Client: Which surface does this antibody Fv cover on the FDX-ACB domain of human mitochondrial phenylalanine--tRNA ligase?

The target sequence is: SKYPAVINDISFWLPSENYAENDFYDLVRTIGGDLVEKVDLIDKFVHPKTHKTSHCYRITYRHMERTLSQREVRHIHQALQEAAVQLLGVEGR

The starting design is: VH: EVQLVQSGAEVKKPGSSVKVSCKASGGTFSMSIISWVRQAPGQGLEWMGGIYIVTDNTNYAQKFQGRVTITADESTSTAYMELSSLRSEDTAVYYCARTLLGTKVGVISWGQGTLVTVSS VL: NFMLTQPHSVSESPGKTVTISCTRSSGSIGAREVYWYQQRPGSAPTTVIYRNNERPSGVPDRFSGSIDSSSNSASLTISGLKTEDEADYYCQSIEIPGRIWVFGGGTKLTVL

This is the structural model for those sequences.
Amino acid sequence: SKYPAVINDISFWLPSENYAENDFYDLVRTIGGDLVEKVDLIDKFVHPKTHKTSHCYRITYRHMERTLSQREVRHIHQALQEAAVQLLGVEGR
Amino acid sequence: EVQLVQSGAEVKKPGSSVKVSCKASGGTFSMSIISWVRQAPGQGLEWMGGIYIVTDNTNYAQKFQGRVTITADESTSTAYMELSSLRSEDTAVYYCARTLLGTKVGVISWGQGTLVTVSS
Amino acid sequence: NFMLTQPHSVSESPGKTVTISCTRSSGSIGAREVYWYQQRPGSAPTTVIYRNNERPSGVPDRFSGSIDSSSNSASLTISGLKTEDEADYYCQSIEIPGRIWVFGGGTKLTVL
Repeated sequence: SKYPAVINDISFWLPSENYAENDFYDLVRTIGGDLVEKVDLIDKFVHPKTHKTSHCYRITYRHMERTLSQREVRHIHQALQEAAVQLLGVEGR
Repeated sequence: EVQLVQSGAEVKKPGSSVKVSCKASGGTFSMSIISWVRQAPGQGLEWMGGIYIVTDNTNYAQKFQGRVTITADESTSTAYMELSSLRSEDTAVYYCARTLLGTKVGVISWGQGTLVTVSS
Repeated sequence: NFMLTQPHSVSESPGKTVTISCTRSSGSIGAREVYWYQQRPGSAPTTVIYRNNERPSGVPDRFSGSIDSSSNSASLTISGLKTEDEADYYCQSIEIPGRIWVFGGGTKLTVL
């Protein structure tokens, strides 16, 4: 696409068991559809005291036919963050 | 107060289509997932599909793929389910169900149900 | 794809405790959160348990949910049974994040 990308990160603590990265990629595609160009896992962190694992993903949003506004991307990204909590059992960071 | 109000009962002939509406109140409509579930007489709950209002992205149960269309109108806070090529086995009560993102609960409300009767 | 299997019916006397099971056929029961719905005849379902073991506001604390990894099942437990608890109960889980809902076949609870 000739239209600019909008990049947003999402970080969360993983649930104690049964988390798979593919479940997050599937969730992003379910919510974002064709507006999501790619999703990259850019960081993993294990908390030294609690032993919880955190992941940070970078989501590249792009429309093939127009420029996305910051407001519409923020809205979609917020829905994704809250869906991750509700549907995958993660804890927002 | 979160409510879903559905359109009234319908009687349809085989081969026709039905479109059921589901008007939401309370909470931010764009943060909703609206799911459609049907229940044939004496039977259990059967998921048909759903829509993520924020992006209008839909997903459908394989059984209904090609026959069901789920849409939404943000200006009226209303979701719709259209089922085409009706058969007698489509006679059921059709429910909409709302998940409101950010509330941590699953389904926060169910519509009252819409009876669709398909008969010759 | 997976299935959720529930007993067709259970019965128990008022004041007693009943447990309704929900067994997942493939994949781990703990992979996705389990929800429970109560449905009285002629009425829409209502949520009685979400996220495995949490109750919506207004649902009595005698309703509880649990997960058992060893039997790959979820359970809804109702203690102190009342005649008003007589209803159909459905468990529900999600096959893929946010996309496919899977319901159990339903359990008719009779309170005698």

Consultant: It covers mainly two helical stretches of the target, D23 to I31 and H75 to Q86, plus the loop residue N18. Numbering runs sequentially along each chain, without an antibody scheme. The structures are computed, so every binding effect here is a prediction, not a measurement.

Client: The first round is heavy-chain V105->K, at a valine with no steady target contact. What happens?

Consultant: It ranks worse than the start, which remains the baseline. No reliable pose emerges, and the contacts don't explain why.

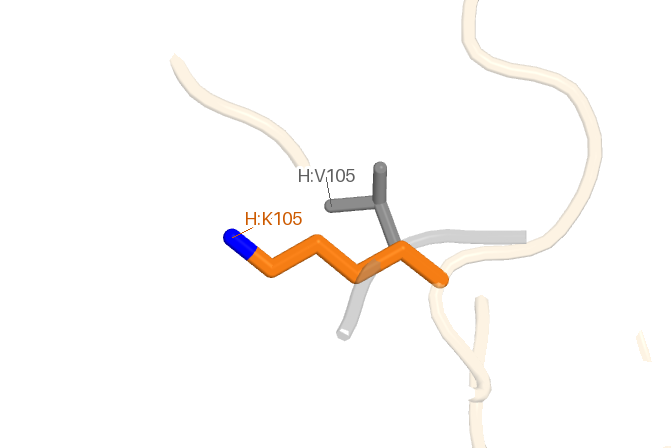
Heavy-chain V105->K has no target residue near enough to draw; close-ups show the old side chain gray, the new one orange and target residues blue. Dashes in these pictures mark polar contacts in a single prediction; the description keeps to bonds found in a majority of the models.

Client: Heavy-chain L101 rests on target A79 and A83. What about L101->A?

Consultant: The design ranks lower, and its placement becomes uncertain. Leucine probably covers those small helix residues in a way that alanine cannot.

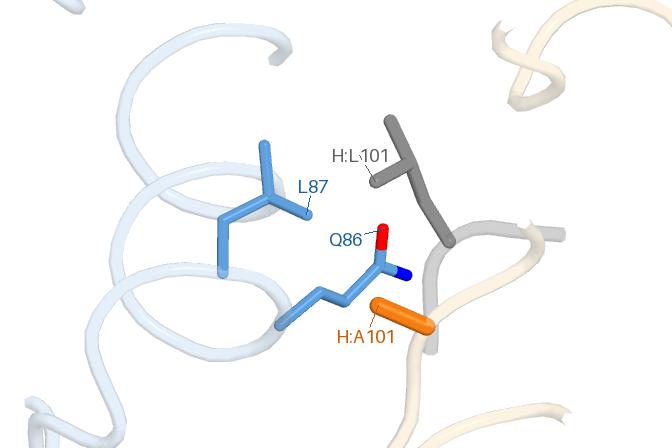
Heavy-chain L101->A near target Q86 and L87, with the old binder overlaid on the new pose.

Client: And heavy-chain T99->L, where threonine grazes target Q86?

Consultant: The modelled interface improves, making this the baseline. Leucine brushes target Q86 and L87, and may suit that partly nonpolar spot, although heavy-chain N57 loses its hydrogen bond to the target's R29 backbone.

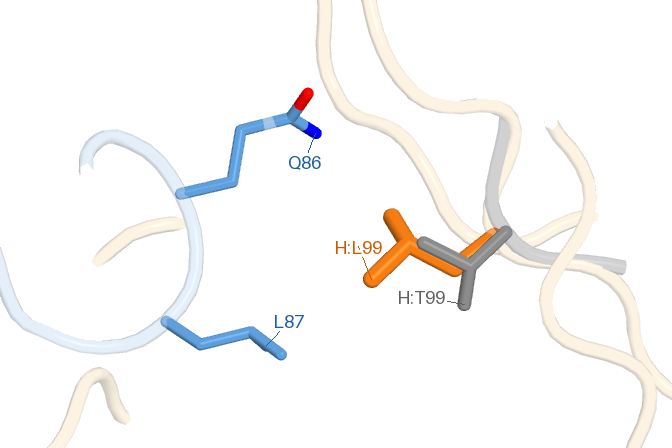
Heavy-chain T99->L beside target Q86 and L87.

Client: Next is heavy-chain S30->Q + heavy-chain L101->S + light-chain R99->H. On the target, the serine hydrogen-bonds to H75, the leucine covers A79, E82 and A83, and the arginine meets T30 and forms a salt bridge with D26.

Consultant: That ranks slightly worse. Glutamine keeps the H75 bond, serine only skims E82, and histidine lies against target L87 with the salt bridge gone. Heavy-chain L100 now contacts target E82, A83 and Q86, perhaps cushioning the losses.

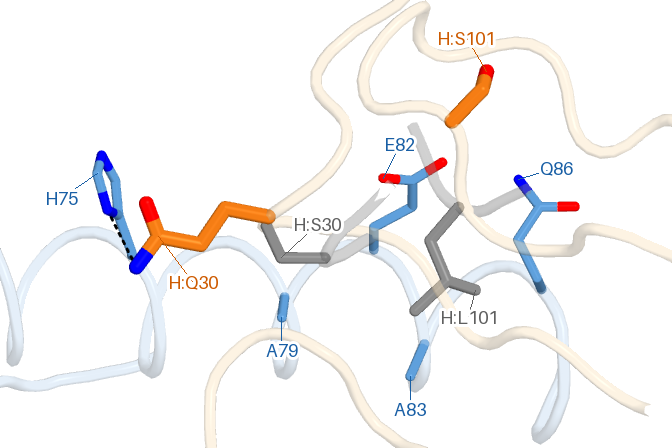
Heavy-chain L101->S + S30->Q with target H75, A79, E82, A83 and Q86.

Client: How about heavy-chain Y52->F + heavy-chain T55->K + light-chain R32->Y? The tyrosine sits on target T30 and I31, the threonine bonds to the I31 backbone and touches G32 and I76, and the arginine pairs with D23.

Consultant: The modelled interface deteriorates. The binder sits differently, with phenylalanine on target L87, lysine on T30 and tyrosine on G89. Losing polar anchors could explain the shift, but no mutation can be singled out.

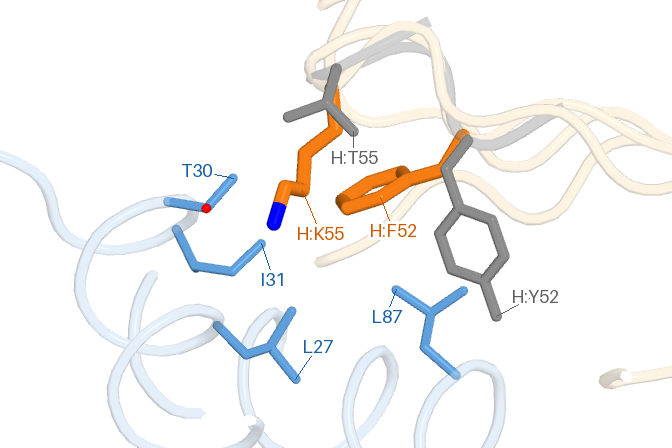
Heavy-chain Y52->F + T55->K near target L27, T30, I31 and L87, with the old binder overlaid on the new pose.

Client: Take heavy-chain T55->W + heavy-chain L101->Y + light-chain I96->H. The threonine holds the target's I31 backbone, the leucine covers A79, E82 and A83, and the isoleucine just reaches D23.

Consultant: It ranks far lower, with no dependable pose. The larger rings may crowd closely fitting sites, though their separate effects are unknown.

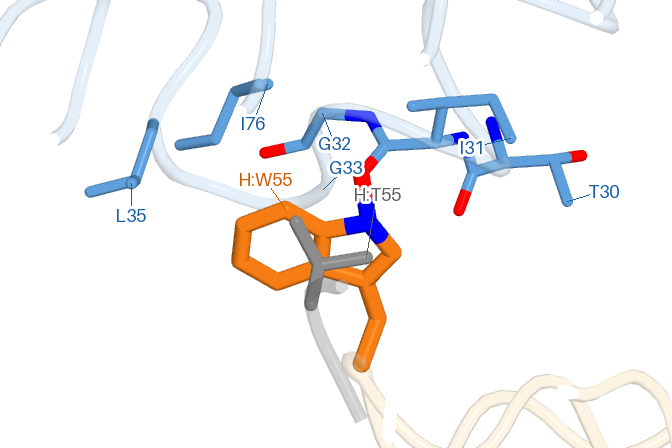
Heavy-chain T55->W among target T30, I31, G32, G33 and I76.

Client: What of heavy-chain M31->E + G102->Y? The methionine lies across target H75, Q78, A79 and E82, and the glycine's backbone bonds to Q86.

Consultant: This pair ranks far worse, and the binder cannot be placed with confidence. A negative charge near target E82 might be unfavorable, as might a ring replacing glycine.

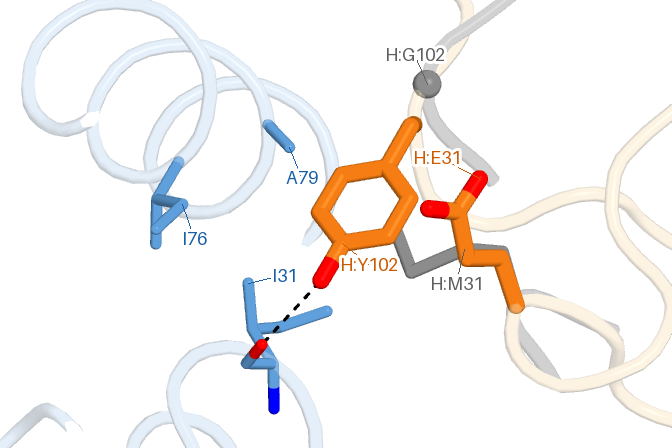
Heavy-chain M31->E + G102->Y near target I31, I76 and A79, with the old binder overlaid on the new pose.

Client: Light-chain G30 lightly touches target N18. How does G30->T fare?

Consultant: It ranks lower. Threonine hydrogen-bonds to N18 through both backbone and side chain, and the light chain gains packing elsewhere, but the heavy chain loses packing on target H75 and I76. Gains at one edge seem to cost contact at the other.

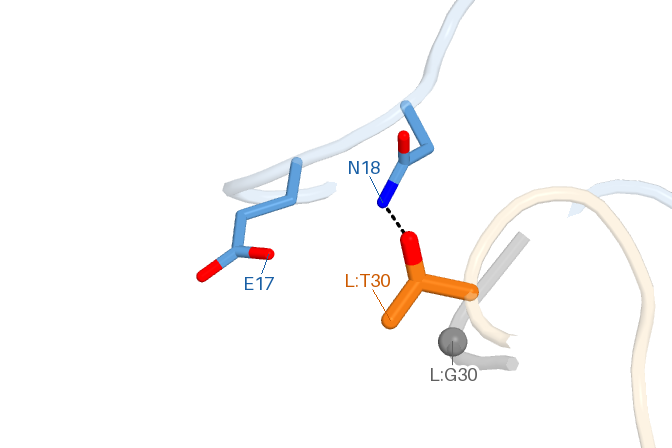
Light-chain G30->T beside target E17 and N18.

Client: And heavy-chain Y52->L, replacing the ring against target T30 and I31?

Consultant: The ranking is about level, so the baseline stays. Leucine keeps the I31 contact. Elsewhere, hydrogen bonds form to target T30 and Q86 while contacts with H75 are lost, suggesting an even trade.

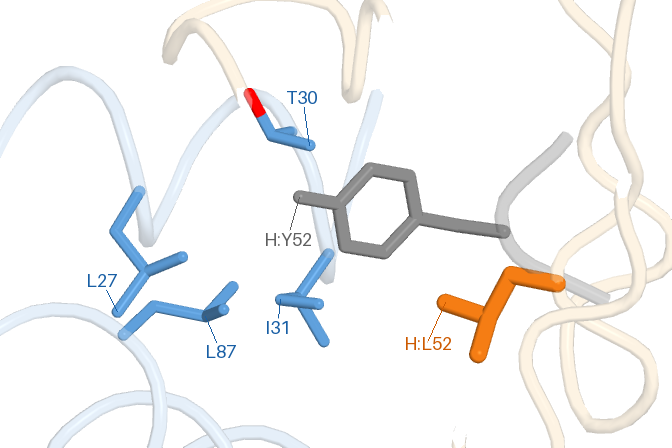
Heavy-chain Y52->L with target L27, T30, I31 and L87.

Client: What does heavy-chain G102->Y do alone, given the glycine's backbone bond to target Q86?

Consultant: The design ranks far worse and has no trustworthy pose. This mutation is therefore damaging by itself in the predictions, possibly because the loop cannot accommodate a bulky ring.

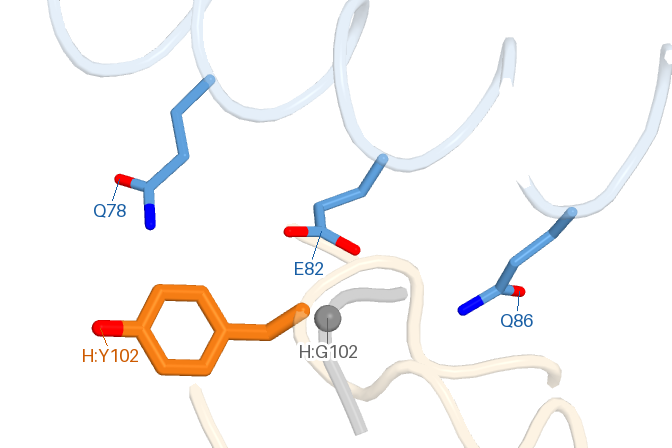
Heavy-chain G102->Y near target Q78, E82 and Q86.

Client: Then comes heavy-chain L99->E + light-chain P97->H. The leucine brushes target Q86 and L87, and the proline grazes D26.

Consultant: Together they rank worse, leaving the pose unresolved. Charge beside target L87 may be costly, or the light-chain loop may need proline's rigidity.

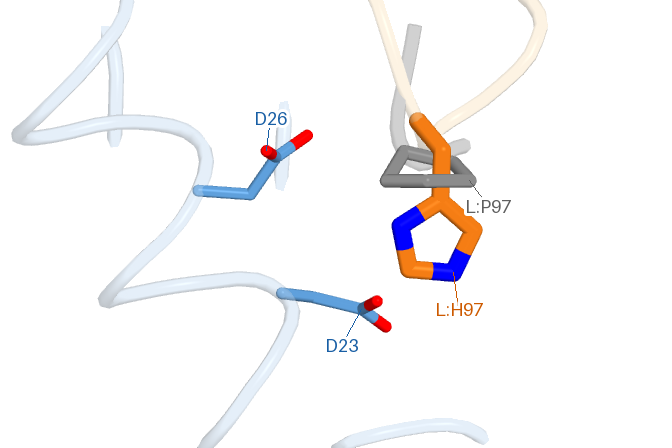
Light-chain P97->H beside target D23 and D26.

Client: How about heavy-chain L100->Q + light-chain R99->Y? The leucine skims target Q86, while the arginine pairs with D26 and leans on T30.

Consultant: The modelled interface improves, and both mutations enter the baseline. Glutamine still only skims Q86, whereas tyrosine settles against target L27, T30 and L87. That largely nonpolar packing plausibly outweighs the lost salt bridge, though neither mutation is tested alone.

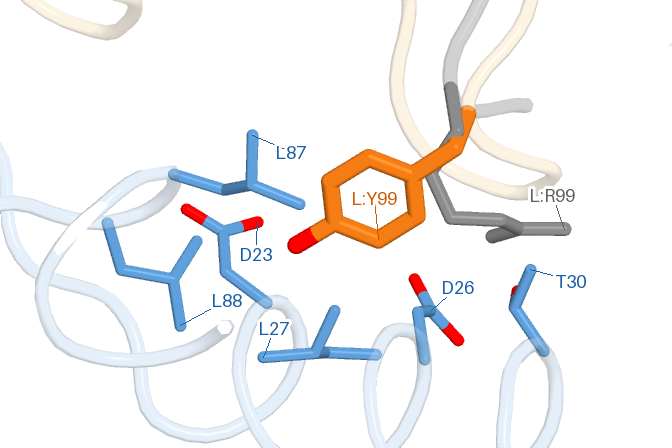
Light-chain R99->Y among target D26, L27, T30 and L87.

Client: Next is light-chain A31->T + R32->Y + G98->T. The alanine rests on target N18, the arginine forms a salt bridge with D23, and the glycine just reaches T30.

Consultant: It ranks far lower, without a reliable pose. Both rounds containing light-chain R32->Y fall behind, hinting that the salt bridge matters, but each includes other mutations.

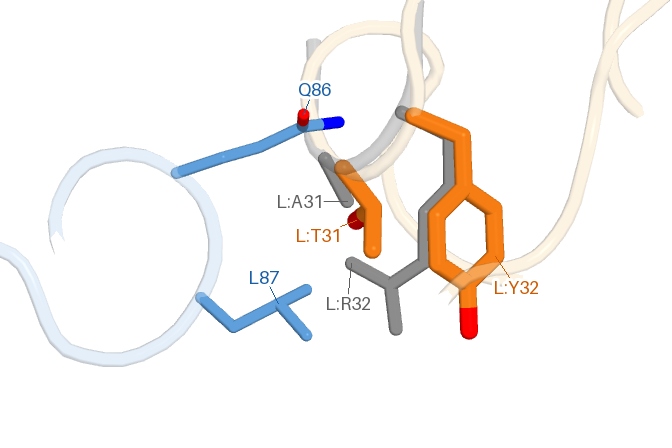
Light-chain A31->T + R32->Y near target Q86 and L87, with the old binder overlaid on the new pose.

Client: And heavy-chain Y52->V + Q100->L + G102->E? The tyrosine contacts target T30 and I31, the glutamine grazes Q86, and the glycine's backbone bonds to Q86.

Consultant: This ranks far higher and becomes the baseline. Valine sits on I31, the restored leucine makes the backbone bond to Q86, and glutamate only brushes target E82. Heavy-chain L99 gains packing on target L87, light-chain I96 reaches target L27, and light-chain G98 bonds to target T30, while some other packing is lost. The smaller valine may let the loops settle differently, but the credit belongs to the set. Heavy-chain position 102 evidently need not be glycine.

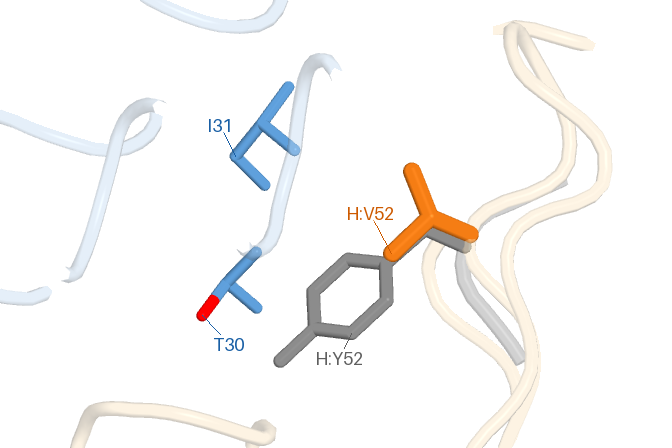
Heavy-chain Y52->V beside target T30 and I31.

Client: What about heavy-chain T103->S + light-chain A31->D? Threonine lightly touches target E82 and Q86, and alanine now only grazes N18.

Consultant: The ranking hardly moves, and neither is kept. Serine's backbone bonds to Q86 and aspartate stays marginal at N18. Losses elsewhere, including a salt bridge from heavy-chain K104 to target E82, may cancel the gain.

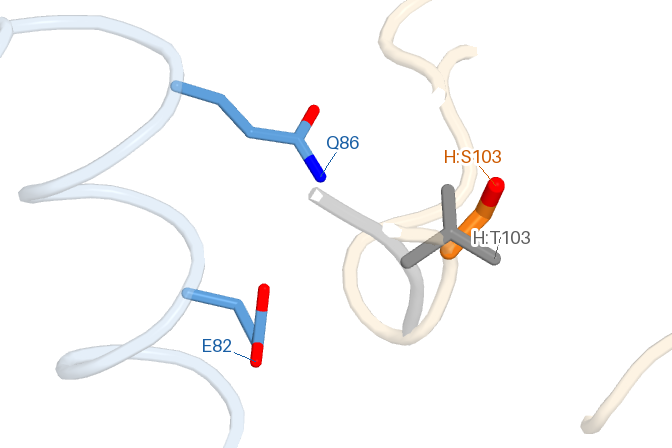
Heavy-chain T103->S with target E82 and Q86.

Client: Consider heavy-chain V54->S + light-chain A31->S + light-chain Y99->W. The valine lies against target H75 and I76, the alanine skims N18, and the tyrosine rests on L87.

Consultant: The modelled interface deteriorates sharply. Both serines make only faint contact, tryptophan sits on target T30, and heavy-chain T55 loses its hold on the target's I31 backbone and I76. Removing valine's nonpolar surface may loosen that loop, though tryptophan's bulk could contribute.

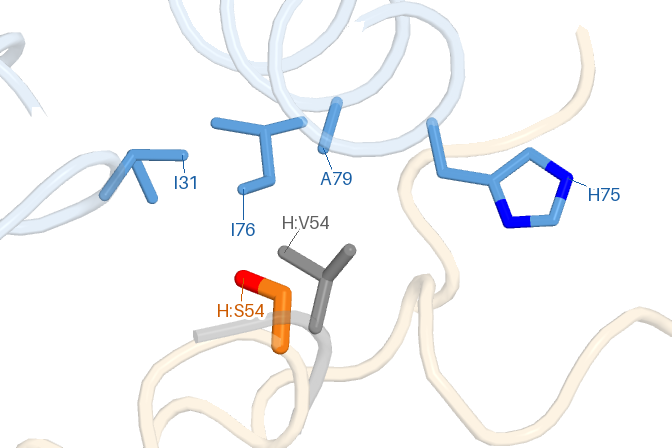
Heavy-chain V54->S among target I31, H75, I76 and A79.

Client: How does heavy-chain N57->L + light-chain G98->R do? Asparagine bonds to the target backbone at R29 and T30, and the glycine's backbone bonds to T30.

Consultant: It ranks worse. Arginine preserves the backbone bond, but leucine merely brushes target R29 through G33. Its side chain cannot hydrogen-bond, which is one likely cost. Contacts around target E82 and Q86 also rearrange, and some packing on L87 disappears.

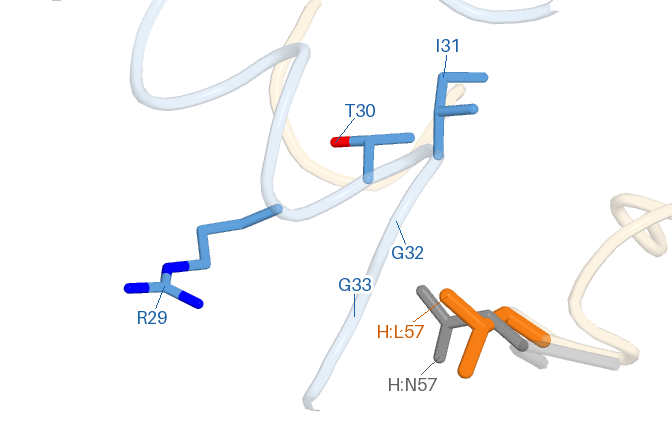
Heavy-chain N57->L along target R29 through G33.

Client: And light-chain E33->F + Y99->L? Glutamate just reaches target Q86, L87 and G89, and tyrosine lies on L87.

Consultant: The pair ranks better and is carried forward. Phenylalanine packs against Q86, L87 and G89, while leucine meets target T30. A ring probably suits the surface around L87 better than a charge does, although the mutations aren't separated.

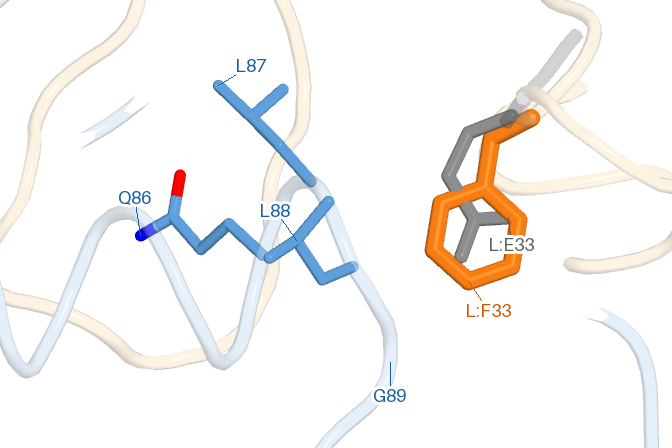
Light-chain E33->F beside target Q86, L87, L88 and G89.

Client: Which design ranks highest overall?

Consultant: That one, which ranks far higher than the start and has a confidently predicted interface. It carries heavy-chain Y52->V + T99->L + G102->E and light-chain E33->F + R99->L.

Its sequence is: VH: EVQLVQSGAEVKKPGSSVKVSCKASGGTFSMSIISWVRQAPGQGLEWMGGIVIVTDNTNYAQKFQGRVTITADESTSTAYMELSSLRSEDTAVYYCARLLLETKVGVISWGQGTLVTVSS VL: NFMLTQPHSVSESPGKTVTISCTRSSGSIGARFVYWYQQRPGSAPTTVIYRNNERPSGVPDRFSGSIDSSSNSASLTISGLKTEDEADYYCQSIEIPGLIWVFGGGTKLTVL

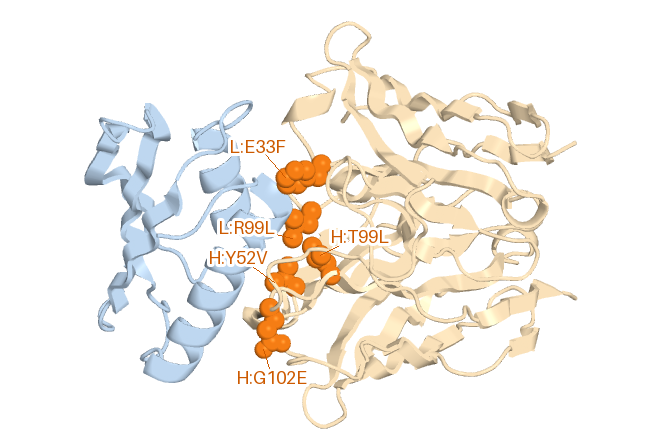
The whole final complex, with the target pale blue, the binder pale orange and side chains that differ from the start as orange spheres.

Client: So what does this target want from a binder?

Consultant: The predictions favor nonpolar cover over both helices, mostly from aliphatic side chains. Heavy-chain V52 and V54 cover target I31, H75 and I76, while heavy-chain M31 and L101 cover the patch around target A79. Heavy-chain L99 joins light-chain F33 and I96 around target L87, and light-chain L99 meets target T30.

They also favor keeping the polar anchors around that core. Heavy-chain T55 and N57 offer short hydrogen-bonding side chains to the target backbone at T30 and I31. Light-chain R32 and heavy-chain K104 supply positive charges for target D23 and E82, respectively, and the backbones of heavy-chain L100 and light-chain G98 bond to target Q86 and T30.

They disfavor tyrosine at heavy-chain 102, alanine at heavy-chain 101, lysine at heavy-chain 105 and threonine at light-chain 30. Less certainly, since the evidence comes from combined mutations, they disfavor replacing the polar anchors or making the nonpolar contacts polar. An added hydrogen bond does not ensure better predicted binding if packing is lost elsewhere.